Q: The target is the small subunit of nitrite reductase (NADH) from Gammaproteobacteria: MAAKFQKICQLDDIIPGTGVCALVNGEQVAVFRPRENDEVFAISNRDPFANSNVLSRGLTGEHQGELWVASPLKKQHFNLVTGACMEDERFNVKTYKVRVANGHVEISA

The starting design is a 93-residue minibinder: MSVKEIQKKQYEKIEKIRKEKGEELGELLFDSLLDFLFLFAMKEDDFSEEEIKEKIKKIKEKDEKILKEGGDLIPVSSLFKDEKELLDFIKKQ

Folding the sequences together gives this model.
């Protein structure tokens, strides 16, 4: 099935260094803008260690070129590209295809 | 000042502390900021006001210990005079 992108928000609605939550086809998606540029990343908002939708409220960071978000509840770090829990790779979060087109953030779910 | 403005400013201070005073002290402030941000997730989820008040109390207690570590280590909850001011701020978000 071909990917279909949906407009979520304008890029400038996401303060650099932070994230927002969007509802995409019934799923809560955390969308992060970790740097002062156009790069955006989309993962499930659900923290798998707590079964709570909190990840968009987390803190992003970077270590040796790898971007991550730390859960505000359980403190684990999730790689923004792969979704893998950096402390325990048996756990991960779903990642979503995301792009910036004409100043808008779009997600394929 | 919004939560996201507070978050961004505090993050910048944390990174400066990591570089100037070491990763251990930076991690104390980072952990404090994470707890602060959880308050706003709690408000949006199924947590009661009493649970939020309890978390605020624990955050302020932990941040008091951070303040005693050194004069330059200013945890995010110190931006608020007391627990009531922080709770009122959360409610307005």
């Amino acid at each position: 099935m071909a990917a279909k992108f949906q407009k979520i928000c304008q890029l400038d609605d996401i303060i650099p260094g932070t994230g927002v939550c969007a509802l995409v086809n019934g799923e809560q998606v955390a969308v992060f803008r970790p740097r002062e540029n156009d790069e955006v990343f989309a993962i499930s908002n659900r923290d798998p260690f707590a079964n709570s939708n909190v990840l968009s409220r987390g803190l992003t960071g970077e270590h040796q070129g790898e971007l991550w978000v730390a859960s505000p509840l359980k403190k684990q770090h999730f790689n923004l590209v792969t979704g893998a829990c950096m402390e325990d790779e048996r756990f991960n979060v779903k990642t979503y295809k995301v792009r910036v087109a004409n100043g808008h953030v779009e997600i394929s779910a | 000042m919004s939560v996201k403005e507070i978050q961004k400013k505090q993050y910048e201070k944390i990174e400066k502390i990591r570089k100037e005073k070491g990763e251990e002290l930076g991690e104390l402030l980072f952990d404090s900021l994470l707890d602060f941000l959880f308050l706003f997730a709690m408000k949006e989820d199924d947590f009661s006001e009493e649970e939020i008040k309890e978390k605020i109390k624990k955050i302020k207690e932990k941040d008091e210990k951070i303040l005693k570590e050194g004069g330059d280590l200013i945890p995010v909850s110190s931006l608020f005079k007391d627990e009531k001011e922080l709770l009122d701020f959360i409610k307005k978000q």

Where do they meet?

A: Every structure and outcome here is predicted, and none is measured. The binder's second helix covers a hydrophobic patch: Phe30, Leu33, Leu34 and Leu37 surround target Leu59, Phe38 lies against target Pro72 and Leu73, and Ala41 meets target Val54. Binder Asp31 and Asp35 form salt bridges with target Lys75, and binder Glu44 with target Arg57. From the first helix, Lys4 and Tyr11 hydrogen-bond to the target's backbone.

Q: Does binding rise after Y11N in the binder?

A: No, it is predicted to fall. Binder Tyr11 hydrogen-bonds to the backbone of target Thr60, whereas asparagine only rests against target Leu59. It is probably too short to make that bond. The starting sequence remains the working design.

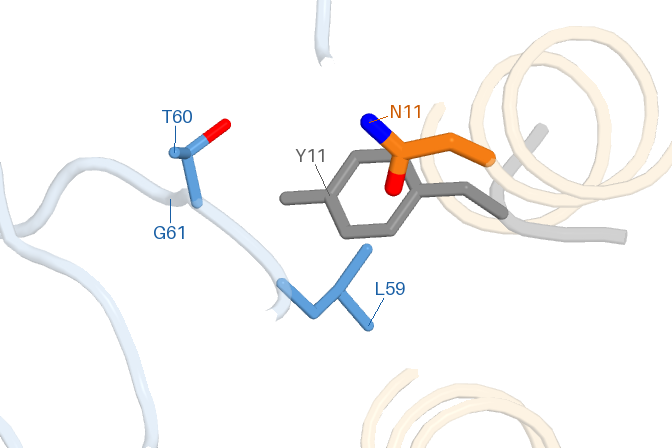
Y11N beside target Leu59, Thr60 and Gly61, with the old side chain gray, the new one orange and target residues blue. The close-ups each come from a single predicted structure, whose polar contacts are dashed; the text counts only contacts that most of the models share.

Q: Would Y11F+L33V make the binder better?

A: Probably not; it looks far worse, and the mutant cannot be placed reliably on the target. Phenylalanine lacks the hydroxyl that bonds to target Thr60, and valine has less reach toward target Leu59 and suits a helix less well. Either substitution could be responsible.

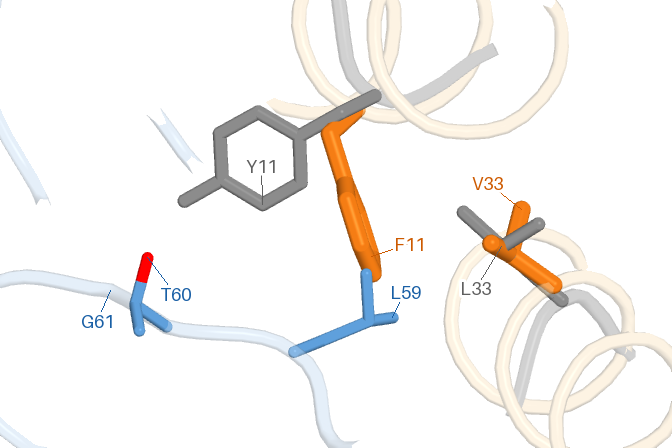
Y11F+L33V laid onto the earlier design's pose, with target Leu59, Thr60 and Gly61.

Q: Does D45E improve the fit to the target?

A: Yes, predicted binding improves. Asp45, in the binder's second helix, only grazes target Ser52 and Asn53. Glutamate lies against Asn53 and hydrogen-bonds to its backbone, so the extra methylene seems to supply the missing reach. Binder Leu34 also gains contact with target Ser71. D45E joins the working design.

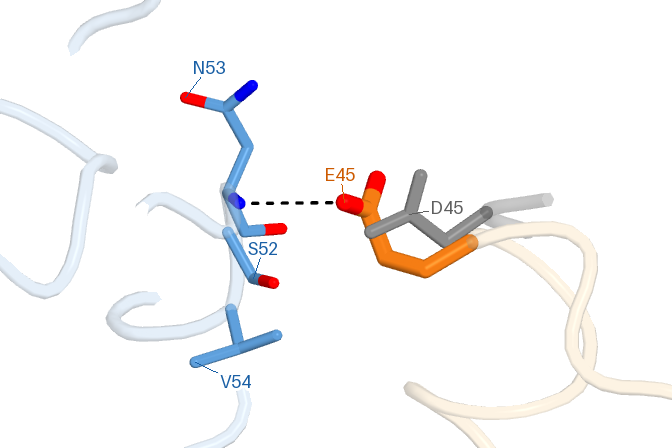
D45E with target Ser52, Asn53 and Val54.

Q: For the F30W+A41D mutant, what is the direction of any change in binding?

A: Downward: predicted binding deteriorates sharply, leaving no dependable model of the complex. Binder Phe30 normally fits against target Leu59, Trp68 and Ala70, where tryptophan may be too bulky. Binder Ala41 meets target Val54 and Arg57, where aspartate may partly bury a charge. Their effects cannot be separated.

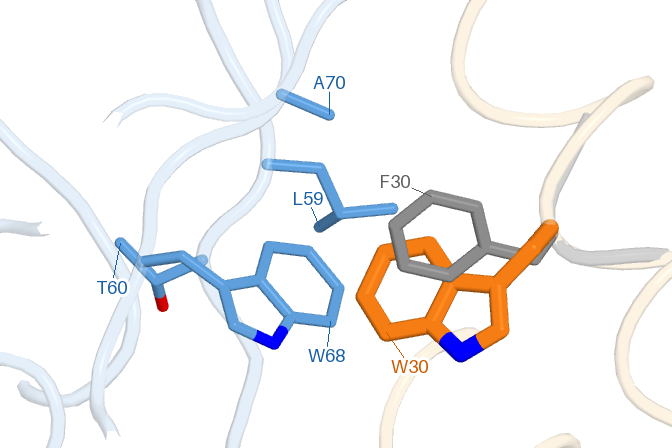
F30W with target Leu59, Thr60, Trp68 and Ala70.

Q: Is the A41L mutant worse at binding than the working design?

A: No, they are predicted to be comparable. Leucine keeps alanine's contacts and extends to target Pro72 and Leu73. However, binder Leu34, Leu37 and Phe38 lose contact with target Ser71, Leu59 and Pro72, respectively. The gains and losses may cancel, and the binder keeps Ala41.

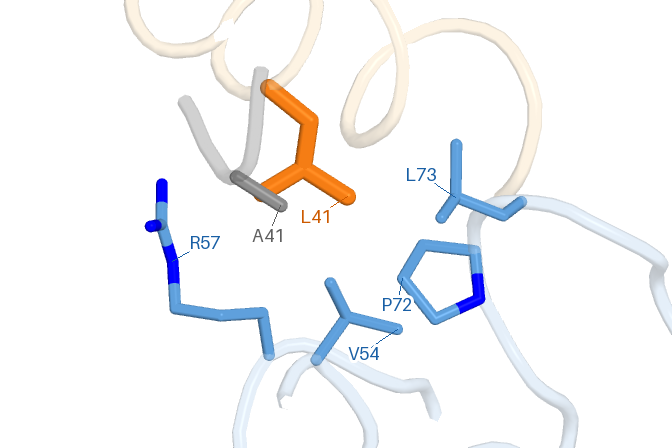
A41L with target Val54, Arg57, Pro72 and Leu73.

Q: In what direction, if any, would K8Y move binding?

A: Downward, by prediction. Lys8, in the binder's first helix, touches target Ile15 and forms a salt bridge with target Glu36. Tyrosine adds contact with target Pro16 but offers Glu36 only a neutral hydrogen bond, and binder Phe40 leaves target Arg57. The charge pair may be worth more than the new contacts.

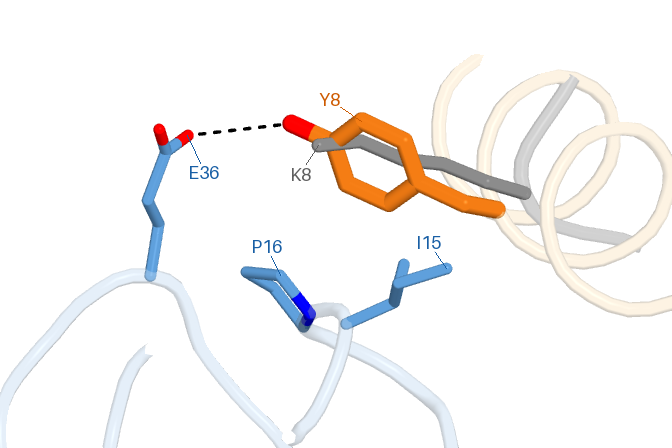
K8Y with target Ile15, Pro16 and Glu36.

Q: Does binding rise after F38Y+K62R?

A: No, it is expected to fall steeply. Binder Tyr38 still covers target Pro72 and Leu73. In the binder's third helix, Lys62 sits near the like charge of target Lys75, while Arg62 makes no lasting contact. Binder Asp31 also loses its salt bridge to that target lysine. This loss, or a hydroxyl in a nonpolar spot, may contribute, but the contacts do not clearly explain so large a drop.

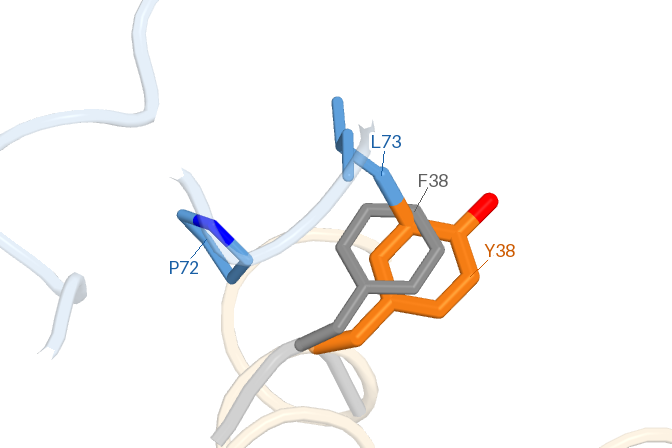
F38Y with target Pro72 and Leu73.

Q: Would K4E+L37Y+A41N make the binder better?

A: Probably not; it looks much worse, with no trustworthy binding arrangement. K4E reverses the charge of a side chain that lies along target Ile15 and Thr18 and bonds to the backbone of target Gly19. L37Y brings a large ring to target Leu59, and A41N a polar amide to target Val54. Any of these could be disruptive.

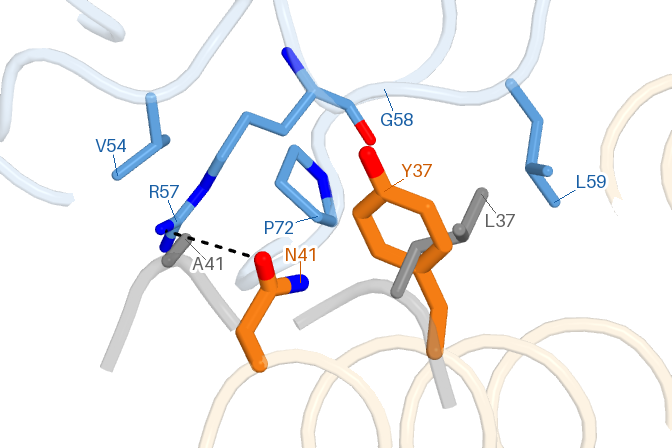
L37Y+A41N with target Val54, Arg57, Gly58, Leu59 and Pro72.

Q: Does L37F alone improve complementarity at the interface?

A: No, modelled binding worsens greatly, and the binder's placement becomes uncertain. Binder Leu37 sits against target Leu59. Phenylalanine is also hydrophobic, so shape is the likely problem: a broad, rigid ring may not fit where a branched aliphatic chain does.

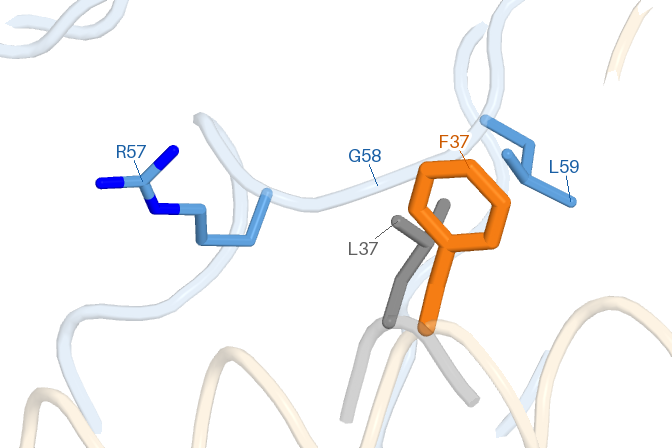
L37F with target Arg57, Gly58 and Leu59.

Q: For the L34K mutant, which way does binding change, if at all?

A: Downward: predicted binding deteriorates severely, and no convincing complex emerges. Binder Leu34 occupies the middle of the interface, touching target Gly58, Leu59, Ala70, Ser71, Pro72 and Lys75. Lysine would probably bury a positive charge in this largely nonpolar site, close to the target's own Lys75.

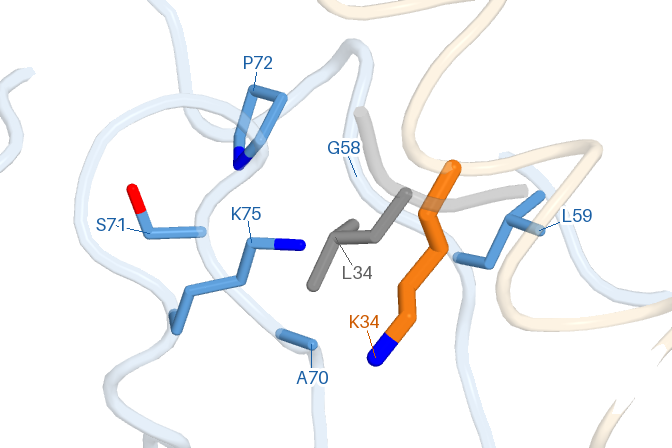
L34K with target Gly58, Leu59, Ala70, Ser71, Pro72 and Lys75.

Q: Is F40Y+E45D worse at binding than the working design?

A: Yes, far worse in the predictions, with no reliable docking. E45D undoes the earlier extension toward target Asn53, which probably accounts for some of the loss. F40Y adds a hydroxyl to the binder ring lying against target Arg57, but its own effect is unknown.

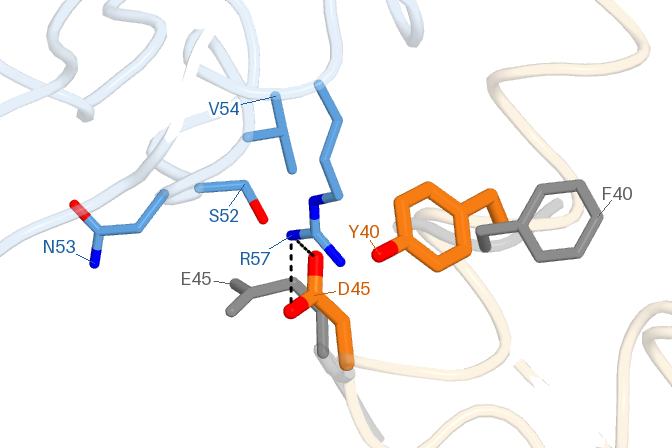
F40Y+E45D with target Ser52, Asn53, Val54 and Arg57.

Q: In what direction, if any, would D31N+E44D move binding?

A: Upward, according to the predictions. Binder Asn31 touches target Lys75 without the former salt bridge, while the shorter binder Asp44 keeps the bridge to target Arg57 but no longer lies along it. Binder Lys62 also ceases to sit near target Lys75, perhaps easing repulsion. The contacts offer no clear explanation, and neither substitution can be credited alone. Both enter the working design.

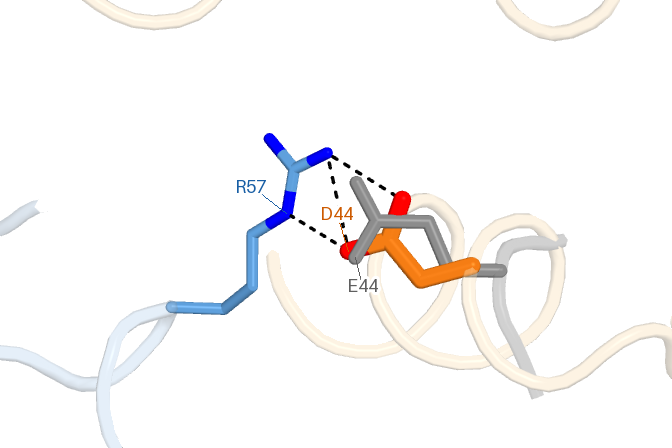
E44D with target Arg57.

Q: Does binding rise after K4R+Y11K+F89Y?

A: No, it is predicted to stay about flat. Binder Arg4 keeps the backbone bond to target Gly19 and trades target Ile15 for Val20, but approaches the positive target Arg57. Binder Lys11 keeps the backbone bond to target Thr60, adding bonds to its side chain and to the backbone of target Gly17. Position 89, in the binder's fourth helix, has no stable target contact either way. Repulsion may offset the new bonds, and the working design is unchanged.

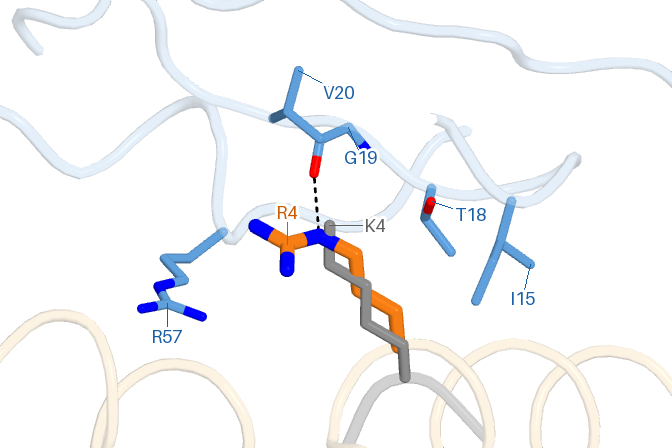
K4R with target Ile15, Thr18, Gly19, Val20 and Arg57.

Q: Would K4R+Y11K+N31D make the binder better?

A: Probably, yes; predicted binding improves. Binder Arg4 again bonds to target Gly19 while sitting near target Arg57, and binder Lys11 bonds to both backbone and side chain of target Thr60. Binder Asp31 restores the salt bridge with target Lys75. That bridge plausibly separates this mutant from the previous one, although the absence of F89Y is another difference. All three substitutions are kept.

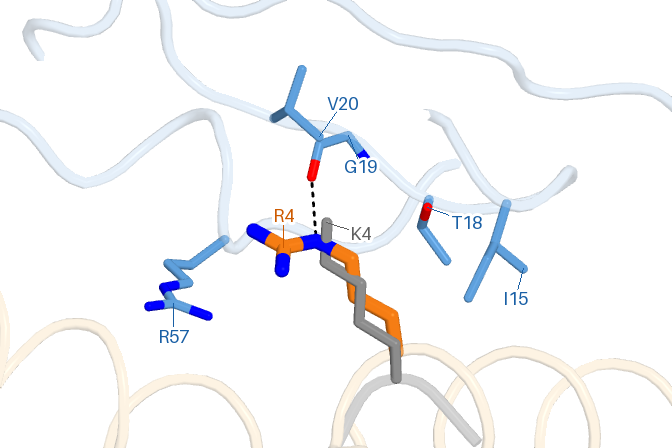
K4R among target Ile15, Thr18, Gly19, Val20 and Arg57.

Q: Does R4E+F30L+F38I improve the fit at the interface?

A: No, computed binding is far worse, and the binder has no well-defined position. Glutamate cannot donate arginine's hydrogen bond to target Gly19. The smaller side chains at binder positions 30 and 38 probably cover less of the target, around Trp68 and Pro72 respectively. The share of each is unresolved.

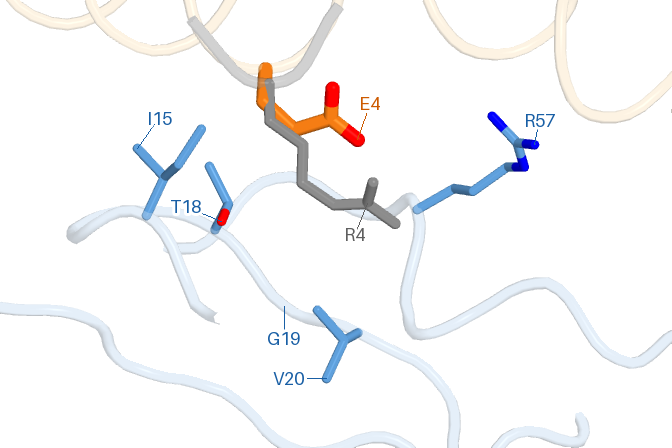
R4E with target Ile15, Thr18, Gly19, Val20 and Arg57.

Q: For the K11V+E45S mutant, what is the direction of any change in binding?

A: Downward: binding is predicted to deteriorate. Binder Val11 loses the bonds to target Thr60 and only brushes target Leu59, while binder Ser45 scarcely reaches target Asn53. Both side chains appear too short, and valine also lacks a polar tip. Neither is kept.

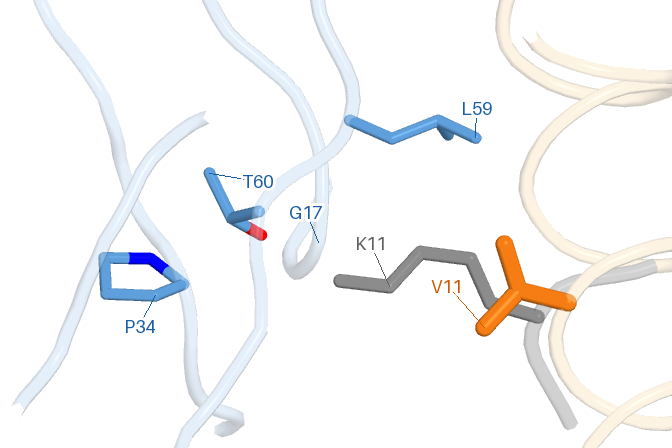
K11V with target Gly17, Pro34, Leu59 and Thr60.

Q: Which design comes out best overall?

A: The one carrying K4R+Y11K+E44D+D45E, with binder Asp31 restored. It is predicted to bind far better than the start, with a confidently modelled interface.

Its sequence is: MSVREIQKKQKEKIEKIRKEKGEELGELLFDSLLDFLFLFAMKDEDFSEEEIKEKIKKIKEKDEKILKEGGDLIPVSSLFKDEKELLDFIKKQ

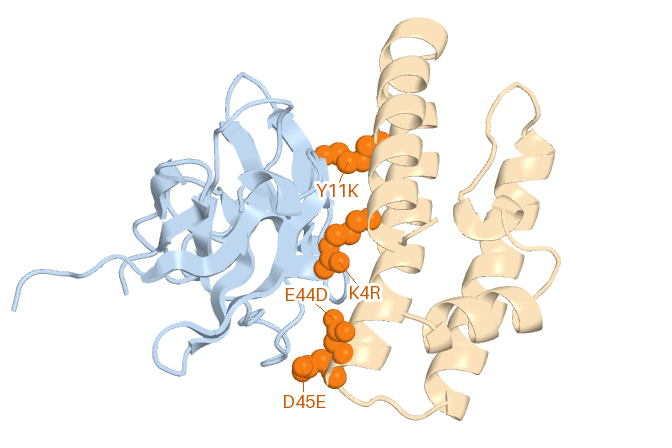
The whole final complex, with the target pale blue, the binder pale orange and side chains that differ from the start as orange spheres.

Q: What does this target want from a binder?

A: The predictions favor a closely fitted hydrophobic helix face over target Leu59, Ala70, Pro72 and Leu73. On the binder, that means leucines at 33, 34 and 37, flanked by phenylalanines at 30 and 38. The evidence is clearest for Leu34 and Leu37, since the others change only in combinations. Position 41 accepts alanine or leucine.

Around that core, they favor polar side chains that reach their partners: arginine or lysine at binder position 4 for target Gly19, a long hydrogen-bond donor such as lysine at 11 for target Thr60, and glutamate at 45 for target Asn53. The preferred design also pairs binder Lys8 with target Glu36, binder Asp31 and Asp35 with target Lys75, and binder Asp44 with target Arg57, though the bridge from position 31 appears dispensable in one mutant.

In the binder, the predictions argue against lysine at 34, an aromatic ring at 37, tyrosine at 8, and short side chains at 11 or 45. Glutamate at 4 and polar residues at 41 also look risky, though they appear only alongside other substitutions.